# Designing a minibinder for a Vibrio DUF4426 domain-containing protein

Target sequence: MKHILSKLLCALLLLGLSMPSWAGQFVRMKDIELHYSAFNSTFIAPKVARELKLKRNPYIALINISALDLYSVGKKPTQVSLTGTAKNLVGNTRKLTFRELTQGDAIYYLAELPITENETFRFEINADSGTKGSGILRFNQTFHIQE

Starting binder: EEDFHFTNKKEFRAELERLKERLKSGEISKKEAIRQTKKYQDYYFENNDDDDDDDDDDDLVIFLLMFQQELQAVLSQ

Modelled complex:
Amino acid sequence: MKHILSKLLCALLLLGLSMPSWAGQFVRMKDIELHYSAFNSTFIAPKVARELKLKRNPYIALINISALDLYSVGKKPTQVSLTGTAKNLVGNTRKLTFRELTQGDAIYYLAELPITENETFRFEINADSGTKGSGILRFNQTFHIQE
Amino acid sequence: EEDFHFTNKKEFRAELERLKERLKSGEISKKEAIRQTKKYQDYYFENNDDDDDDDDDDDLVIFLLMFQQELQAVLSQ
Repeated sequence: MKHILSKLLCALLLLGLSMPSWAGQFVRMKDIELHYSAFNSTFIAPKVARELKLKRNPYIALINISALDLYSVGKKPTQVSLTGTAKNLVGNTRKLTFRELTQGDAIYYLAELPITENETFRFEINADSGTKGSGILRFNQTFHIQE
Repeated sequence: EEDFHFTNKKEFRAELERLKERLKSGEISKKEAIRQTKKYQDYYFENNDDDDDDDDDDDLVIFLLMFQQELQAVLSQ
């Protein structure tokens, strides 16, 4: 009987959708949740980077964004228009170019950001999903070079 | 040291989910979860890279992006 494992998997998914468990990694804009992360490109497996045609080296970070429709069954991914910048502490501004990656129902947006050791960026990202919602995502991230 | 015997996509995905559970329960640290995630990915792709699963399921790639985003959410807590 595998009912306990199935219930544990369902509970894990519900925890993953719970807003308090994910504090600081998503923002709500009307009818969407905008989930975001920023991490070193070396965290992605080399085969994944090759297949997605992403740069993978110690001096590139990735910004990953997805928009979930709160009123769809199961919070299905939805399209969002993204523009934004990353500004470091000395005022240098880099434009973020997001590429849409889709497979099946999954939709992700990825931008590549050149980084240096101990560099802090302030991100400002405008998101527009039409009548479902729009807004500005702001967060800071410090990056360390990882080989 | 963990014994890495997963050789198919289903087992690999299950091991990553188990790793996430261990992080959430506090069994492993944030630093260790990052290290083991990279180690699991390296092991799987090294042992399957010259395999001709050329009907390569892009759903694994998207799963890994989802997993990484969920892991980063836990790490930022």

All structures and outcomes here are computed predictions, untested by experiment.

## Met66Gly and Gln68Leu

Binder Met66 grazes target Tyr108, and Gln68 rests on target Phe43. What do glycine and leucine do here?

Predicted affinity is higher, and this design becomes the baseline. Gly66 makes a backbone hydrogen bond to target Tyr108, while Leu68 contacts Phe39 as well as Phe43. Glycine may allow a closer approach and leucine suits aromatic neighbors, but their contributions cannot be separated.

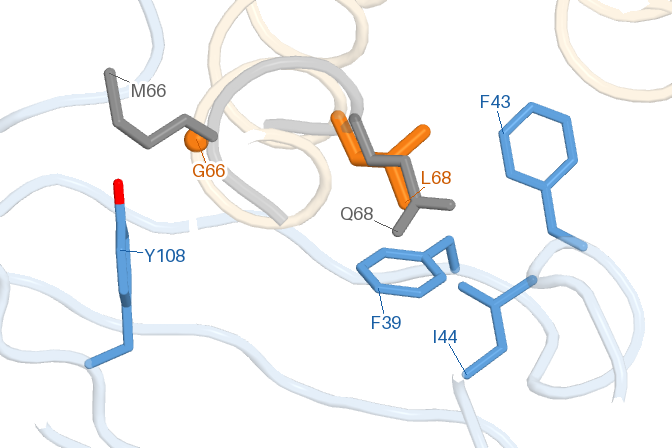
Gln68Leu and Met66Gly near target Phe39, Phe43 and Tyr108, with old side chains gray, new ones orange and target residues blue. Dashes in these pictures mark polar contacts in a single prediction; the discussion ignores those that don't recur across predictions.

## Asp57Ser, Leu65Glu and Gln72Leu

Binder Asp57 forms a salt bridge with target Lys47, Leu65 nestles against target Leu52, Tyr108 and Leu110, and Gln72 meets target Ser37. How does replacing all three fare?

The design is far less likely to bind, by the model, which finds no reliable pose. Burying glutamate's charge among hydrophobic residues is a plausible cause.

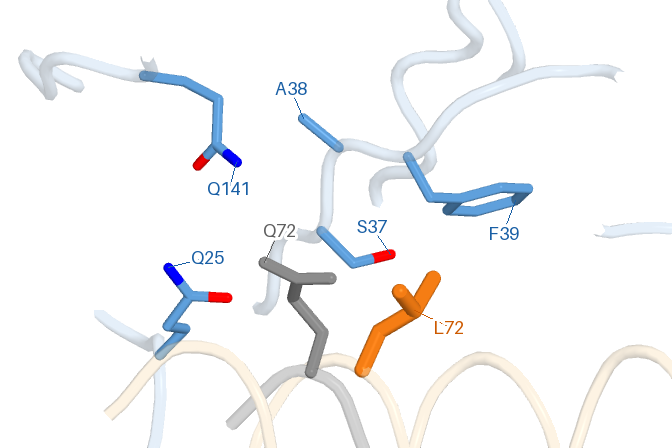
Gln72Leu, overlaid on the earlier pose, near target Ser37 and Phe39.

## Lys24Tyr, Asp59Val and Leu65Val

Binder Lys24 has no lasting contact, Asp59 brushes target Gln103, and Leu65 occupies the hydrophobic patch at target Leu52. What follows from these mutations?

They are predicted to be severely damaging, leaving the pose uncertain. Valine is hydrophobic but may be too short for the patch, and its branching is less favorable in a helix.

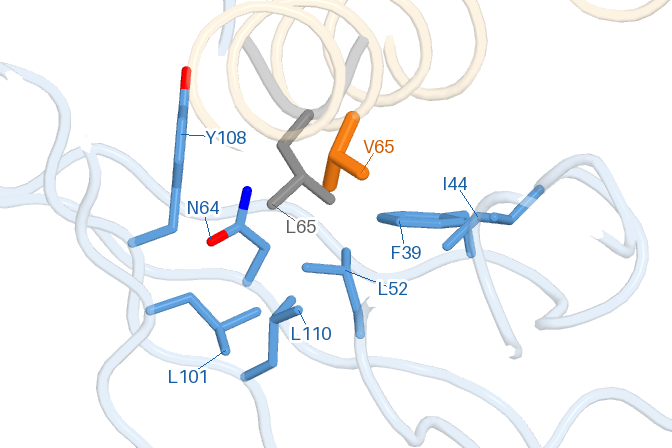
Leu65Val near target Leu52, Tyr108 and Leu110.

## Asp50Pro, Gln69Met and Gln72Met

Binder Asp50 is a loop residue without a regular partner. Gln69 hydrogen-bonds to target His35, Asn64 and Ser66, and Gln72 touches target Ser37. What happens when all three become nonpolar?

The combination is predicted to boost binding greatly and becomes the baseline. Pro50 meets target Lys47, Val48 and Glu51. Met69 spreads over target His35 through Ser37, Asn64, Ile65 and Tyr108, and Met72 adds target Phe39 and Phe43. Broader packing and a stiffer loop may both contribute.

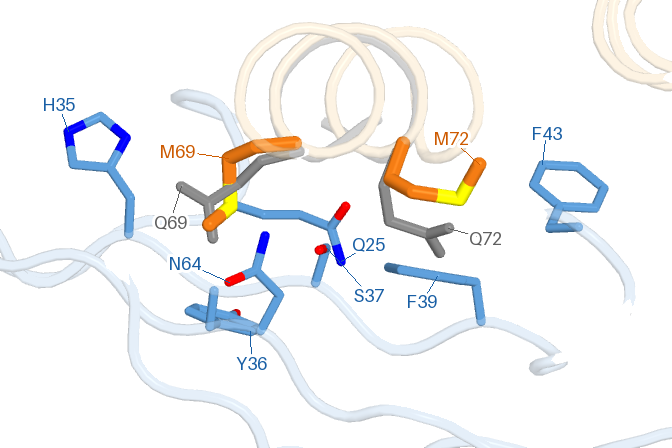
Gln69Met and Gln72Met near target His35, Ser37, Phe39 and Phe43.

## Lys38Ile and Asp57Leu

Binder Lys38 leans on target Phe43, while Asp57 now lacks a steady contact. What is the effect of removing both charges?

The design outperforms the baseline in silico and replaces it. Ile38 keeps the Phe43 contact, Leu57 lies against target Lys47 and Glu51, and binder Asp52 gains a salt bridge to Lys47. Isoleucine probably suits the aromatic ring better than lysine, though either mutation could be responsible.

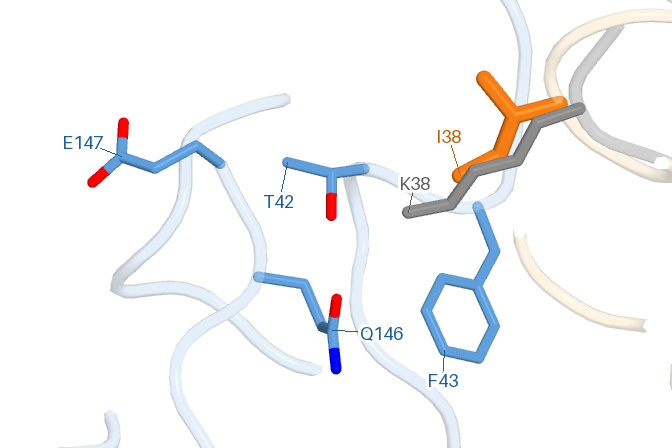
Lys38Ile near target Thr42 and Phe43.

## Lys24Pro, Leu65Phe and Met69Ile

Binder Lys24 skims target Trp22, Leu65 fills the patch at target Leu52, and Met69 covers the strands around target Tyr36. How does this trio compare?

Predicted affinity is much lower. The pose shifts, with Phe65 reaching target Ile44 and Leu101, and Ile69 losing target His35 through Ser37. The larger ring may displace the binder, and proline may disrupt its first helix.

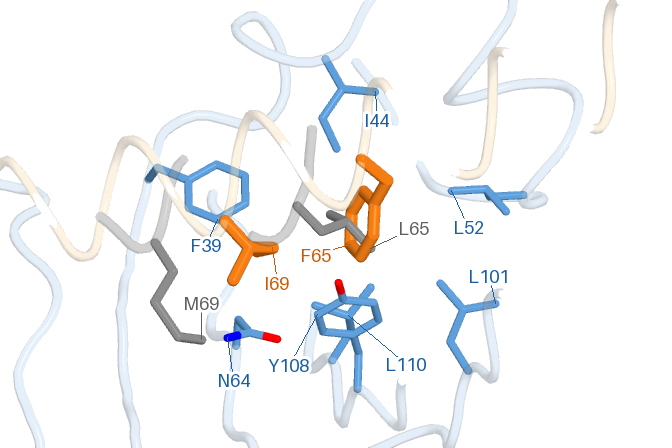
Leu65Phe and Met69Ile near target Phe39, Leu52 and Tyr108.

## Gln36Arg and Asp59Lys

Binder Gln36 has no consistent partner, and Asp59 hydrogen-bonds to target Gln103. Does adding positive charge matter?

It is predicted to be tolerated, and the baseline stays. Arg36 finds no partner either, while Lys59 rests against Gln103, suggesting that the hydrogen bond is dispensable.

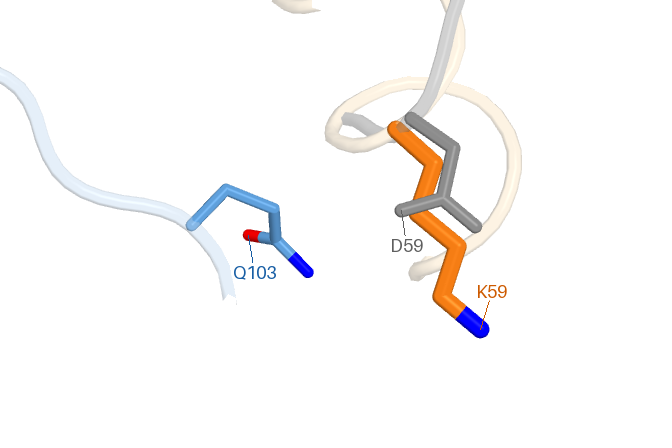
Asp59Lys beside target Gln103.

## Lys24Ala and Met69Gln

Binder Lys24 hardly reaches target Trp22, whereas Met69 contacts the target strands broadly. What happens with alanine at one and the original glutamine at the other?

Predicted affinity is essentially unchanged. Ala24 makes no lasting contact. Gln69 retains target His35 through Ser37 and hydrogen-bonds to Ser66 and the Asn64 backbone, perhaps offsetting lost packing.

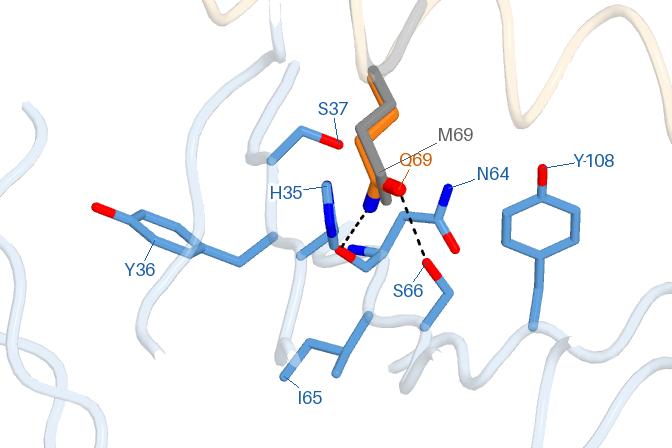
Met69Gln near target His35, Asn64 and Ser66.

## Pro50Asp, Asp59Tyr and Met69Gln

Binder Pro50 now only grazes target Lys47, Asp59 bonds to target Gln103, and Met69 lies across the strands. How do two reversions and a tyrosine fare?

This design underperforms in silico. Asp50 has no steady contact, Tyr59 scarcely meets Gln103, and Gln69 again forms hydrogen bonds. Since Gln69 is tolerated with Ala24, suspicion falls on Tyr59 or a loop loosened by losing proline.

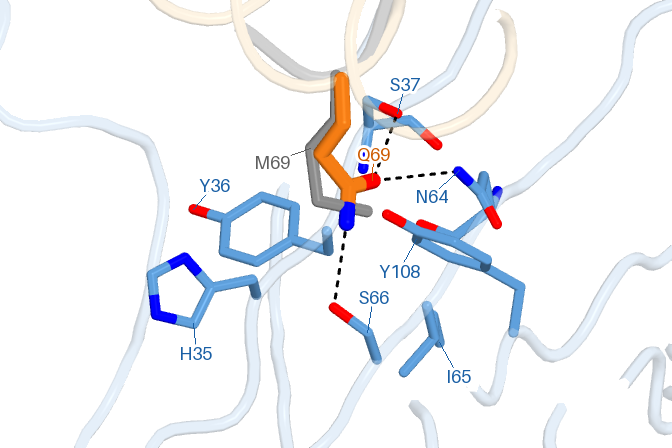
Met69Gln near target Ser37, Asn64 and Ser66.

## Phe45Ile and Leu68Ile

Binder Phe45 covers target Ala45, Lys47 and Val48, and Leu68 touches target Phe39. What does isoleucine do at both positions?

The pair is predicted to diminish binding sharply. Ile68 keeps Phe39, but Ile45 retains only Lys47, and binder Asp52 loses its salt bridge. Isoleucine probably cannot span the surface that the ring covers, although Ile68 may share the blame.

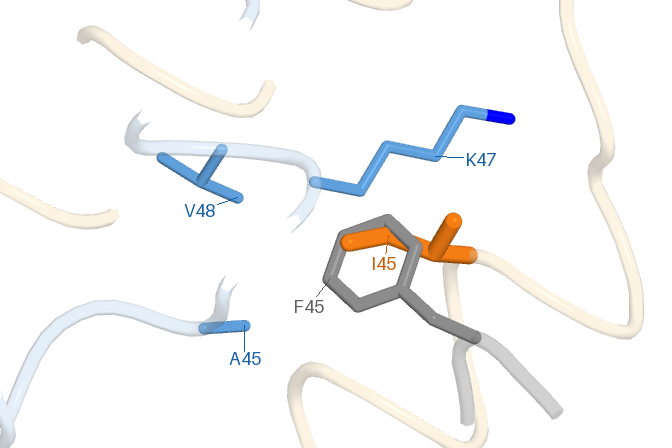
Phe45Ile near target Ala45, Lys47 and Val48.

## Leu57Tyr, Leu64Ile and Glu70Arg

Binder Leu57 contacts target Lys47 and Glu51, Leu64 brushes target Val48, and Glu70 has no stable partner. How does the model respond to these mutations?

The design is about as likely to bind as the baseline. Tyr57 reaches target Leu52 and Leu101 and hydrogen-bonds to Arg99, while Ile64 and Arg70 add little. Loss of binder Asp52's salt bridge may offset the new contacts.

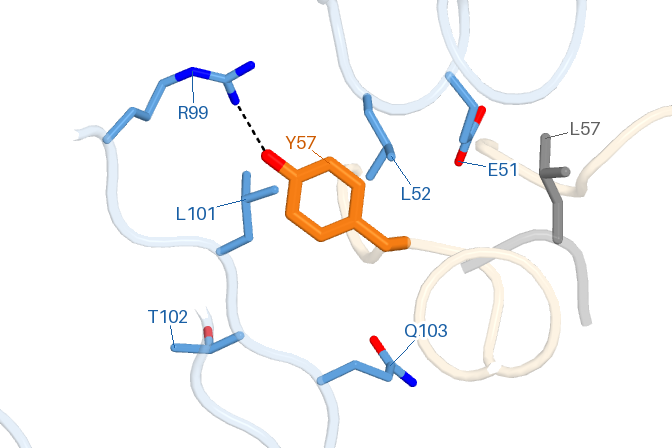
Leu57Tyr, with the old binder overlaid on the new pose, near target Leu52, Arg99 and Leu101.

## Asp49Pro and Met69Phe

Binder Asp49 forms a salt bridge with target Lys47, and Met69 lies on the strands. What do two rings change?

Predicted affinity is far lower. Phe69 keeps methionine's partners, but Pro49 hardly meets Lys47, and binder Phe45 and Leu57 lose that residue too. The missing charge or an altered loop may be responsible, though a poor fit for Phe69 remains possible.

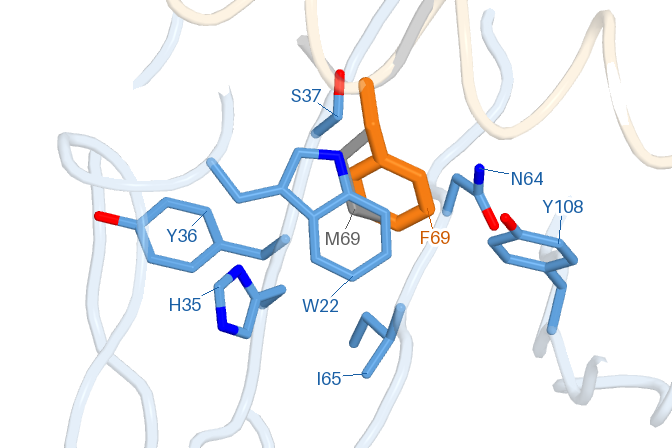
Met69Phe near target His35, Tyr36 and Tyr108.

## Ile38Tyr, Leu65Phe and Met69Tyr

Binder Ile38 touches target Phe43, Leu65 sits at target Leu52, and Met69 spans the strands. How do three aromatic replacements fare?

They are predicted to be strongly damaging. Tyr38 hydrogen-bonds to target Thr42, Tyr69 bonds to target Gln25 and His35, and Phe65 adds target Phe39 but loses a backbone bond to Asn64. These contacts do not explain the drop, though Phe65 again accompanies a large loss.

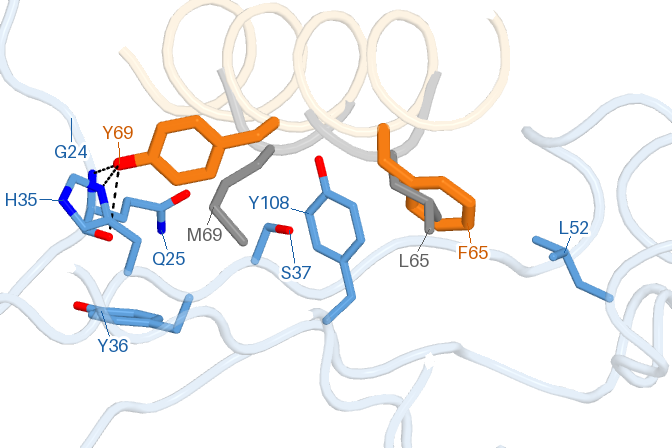
Met69Tyr and Leu65Phe near target Gln25, His35 and Leu52.

## Asp58Gly and Met69Gln

Binder Asp58 touches target Gln103 and sits near the like-charged target Glu51, while Met69 covers the strands. What comes of glycine and glutamine here?

The design matches the baseline in silico. Gly58 only skims Gln103, and Gln69 bonds to target Asn64 and Ser66. Any relief from repulsion may be balanced by lost packing or helix stability.

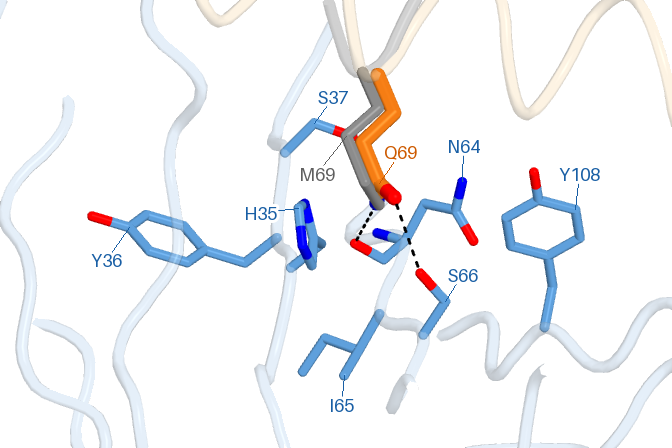
Met69Gln near target Tyr36, Asn64 and Ser66.

## Asp49Trp, Gly66Trp and Glu70Ile

Binder Asp49 pairs with target Lys47, Gly66 bonds through its backbone to target Tyr108, and Glu70 lacks a steady contact. What do large hydrophobic residues do?

Binding becomes far less likely, by the model, and no dependable pose emerges. Trp66 may crowd Tyr108, and Trp49 cannot form the salt bridge.

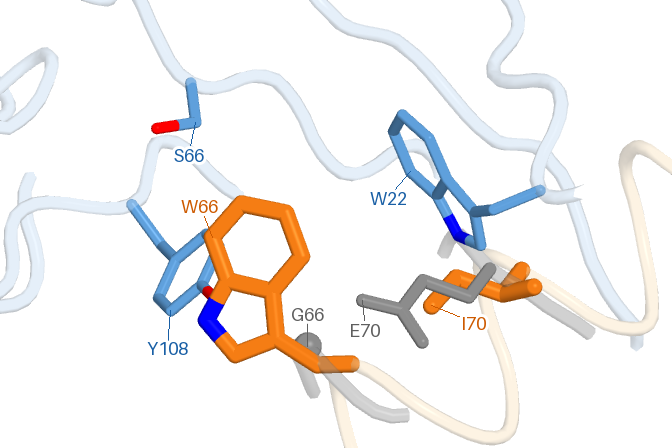
Gly66Trp and Glu70Ile, overlaid on the earlier pose, near target Trp22, Ser66 and Tyr108.

## Leu57Ile and Gln77Arg

Binder Leu57 rests on target Lys47 and Glu51, and terminal Gln77 grazes target Ala23. Does this pair alter the prediction?

Predicted affinity holds about level. Ile57 moves to target Leu52 and Leu101, and Arg77 hydrogen-bonds to the target Trp22 backbone. Both positions seem accommodating.

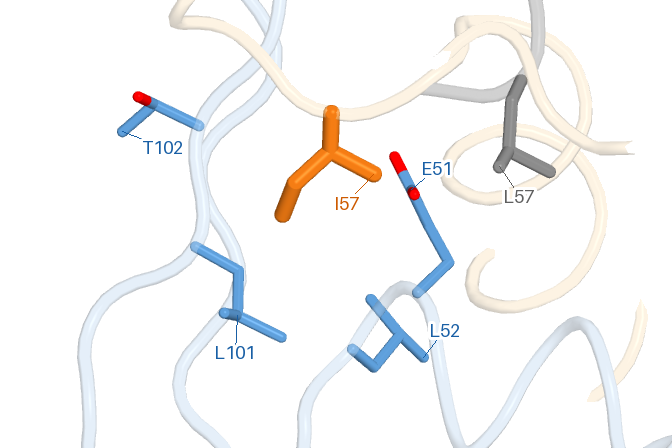
Leu57Ile, with the old binder overlaid on the new pose, near target Leu52 and Leu101.

## Lys24Trp, Met69Tyr and Gln77Tyr

Binder Lys24 and Gln77 brush target Trp22 and Ala23 respectively, while Met69 lies on the strands. How does this aromatic set compare?

It is predicted to be tolerated, without displacing the baseline. Trp24 and Tyr77 make no lasting contacts, and Tyr69 again bonds to target Gln25 and His35. This suggests that Tyr38 or Phe65 drives the loss when they accompany Tyr69.

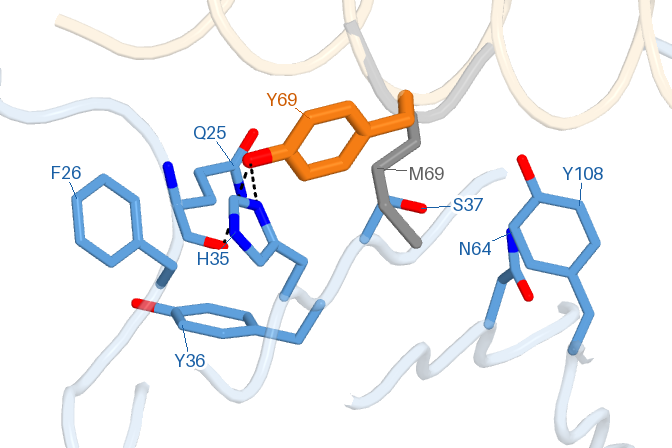
Met69Tyr near target Gln25, His35 and Tyr36.

## The best design and what the target wants

The best design carries Lys38Ile, Asp50Pro, Asp57Leu, Met66Gly, Gln68Leu, Gln69Met and Gln72Met. It far outperforms the starting binder in silico, with a confidently modelled interface.

Final binder: EEDFHFTNKKEFRAELERLKERLKSGEISKKEAIRQTIKYQDYYFENNDPDDDDDDLDDLVIFLLGFLMELMAVLSQ

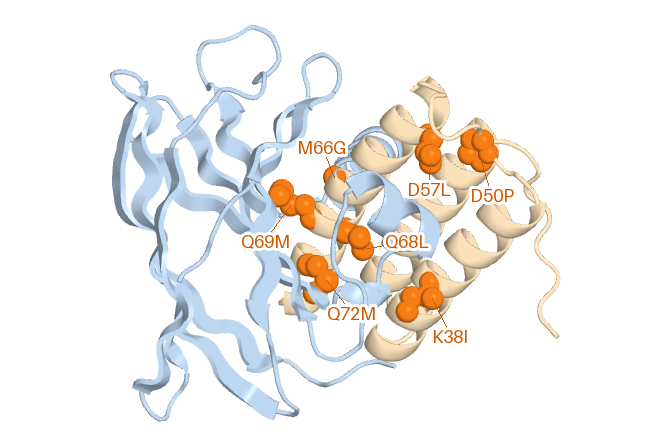
The final complex, with the target pale blue, the binder pale orange and side chains that differ from the start as orange spheres.

The predictions favor a largely hydrophobic binder face. Leu65 fits target Leu52, Tyr108 and Leu110, supported by binder Val61 and Ile62 and a tiny Gly66. Binder Ile34, Ile38, Leu68 and Met72 cover target Phe39 and Phe43, while Phe45 spans target Ala45, Lys47 and Val48.

Polar contacts complete the modelled interface: binder Gln41 bonds to the target backbone, and Asp49 pairs with target Lys47. Proline appears to suit binder position 50. Position 69 accepts methionine, glutamine or tyrosine, and position 57 accepts leucine, isoleucine or tyrosine.

The predictions argue against replacing binder Leu65, shrinking Phe45, adding bulk at Gly66 or removing Asp49's charge, although each warning comes from designs with several mutations.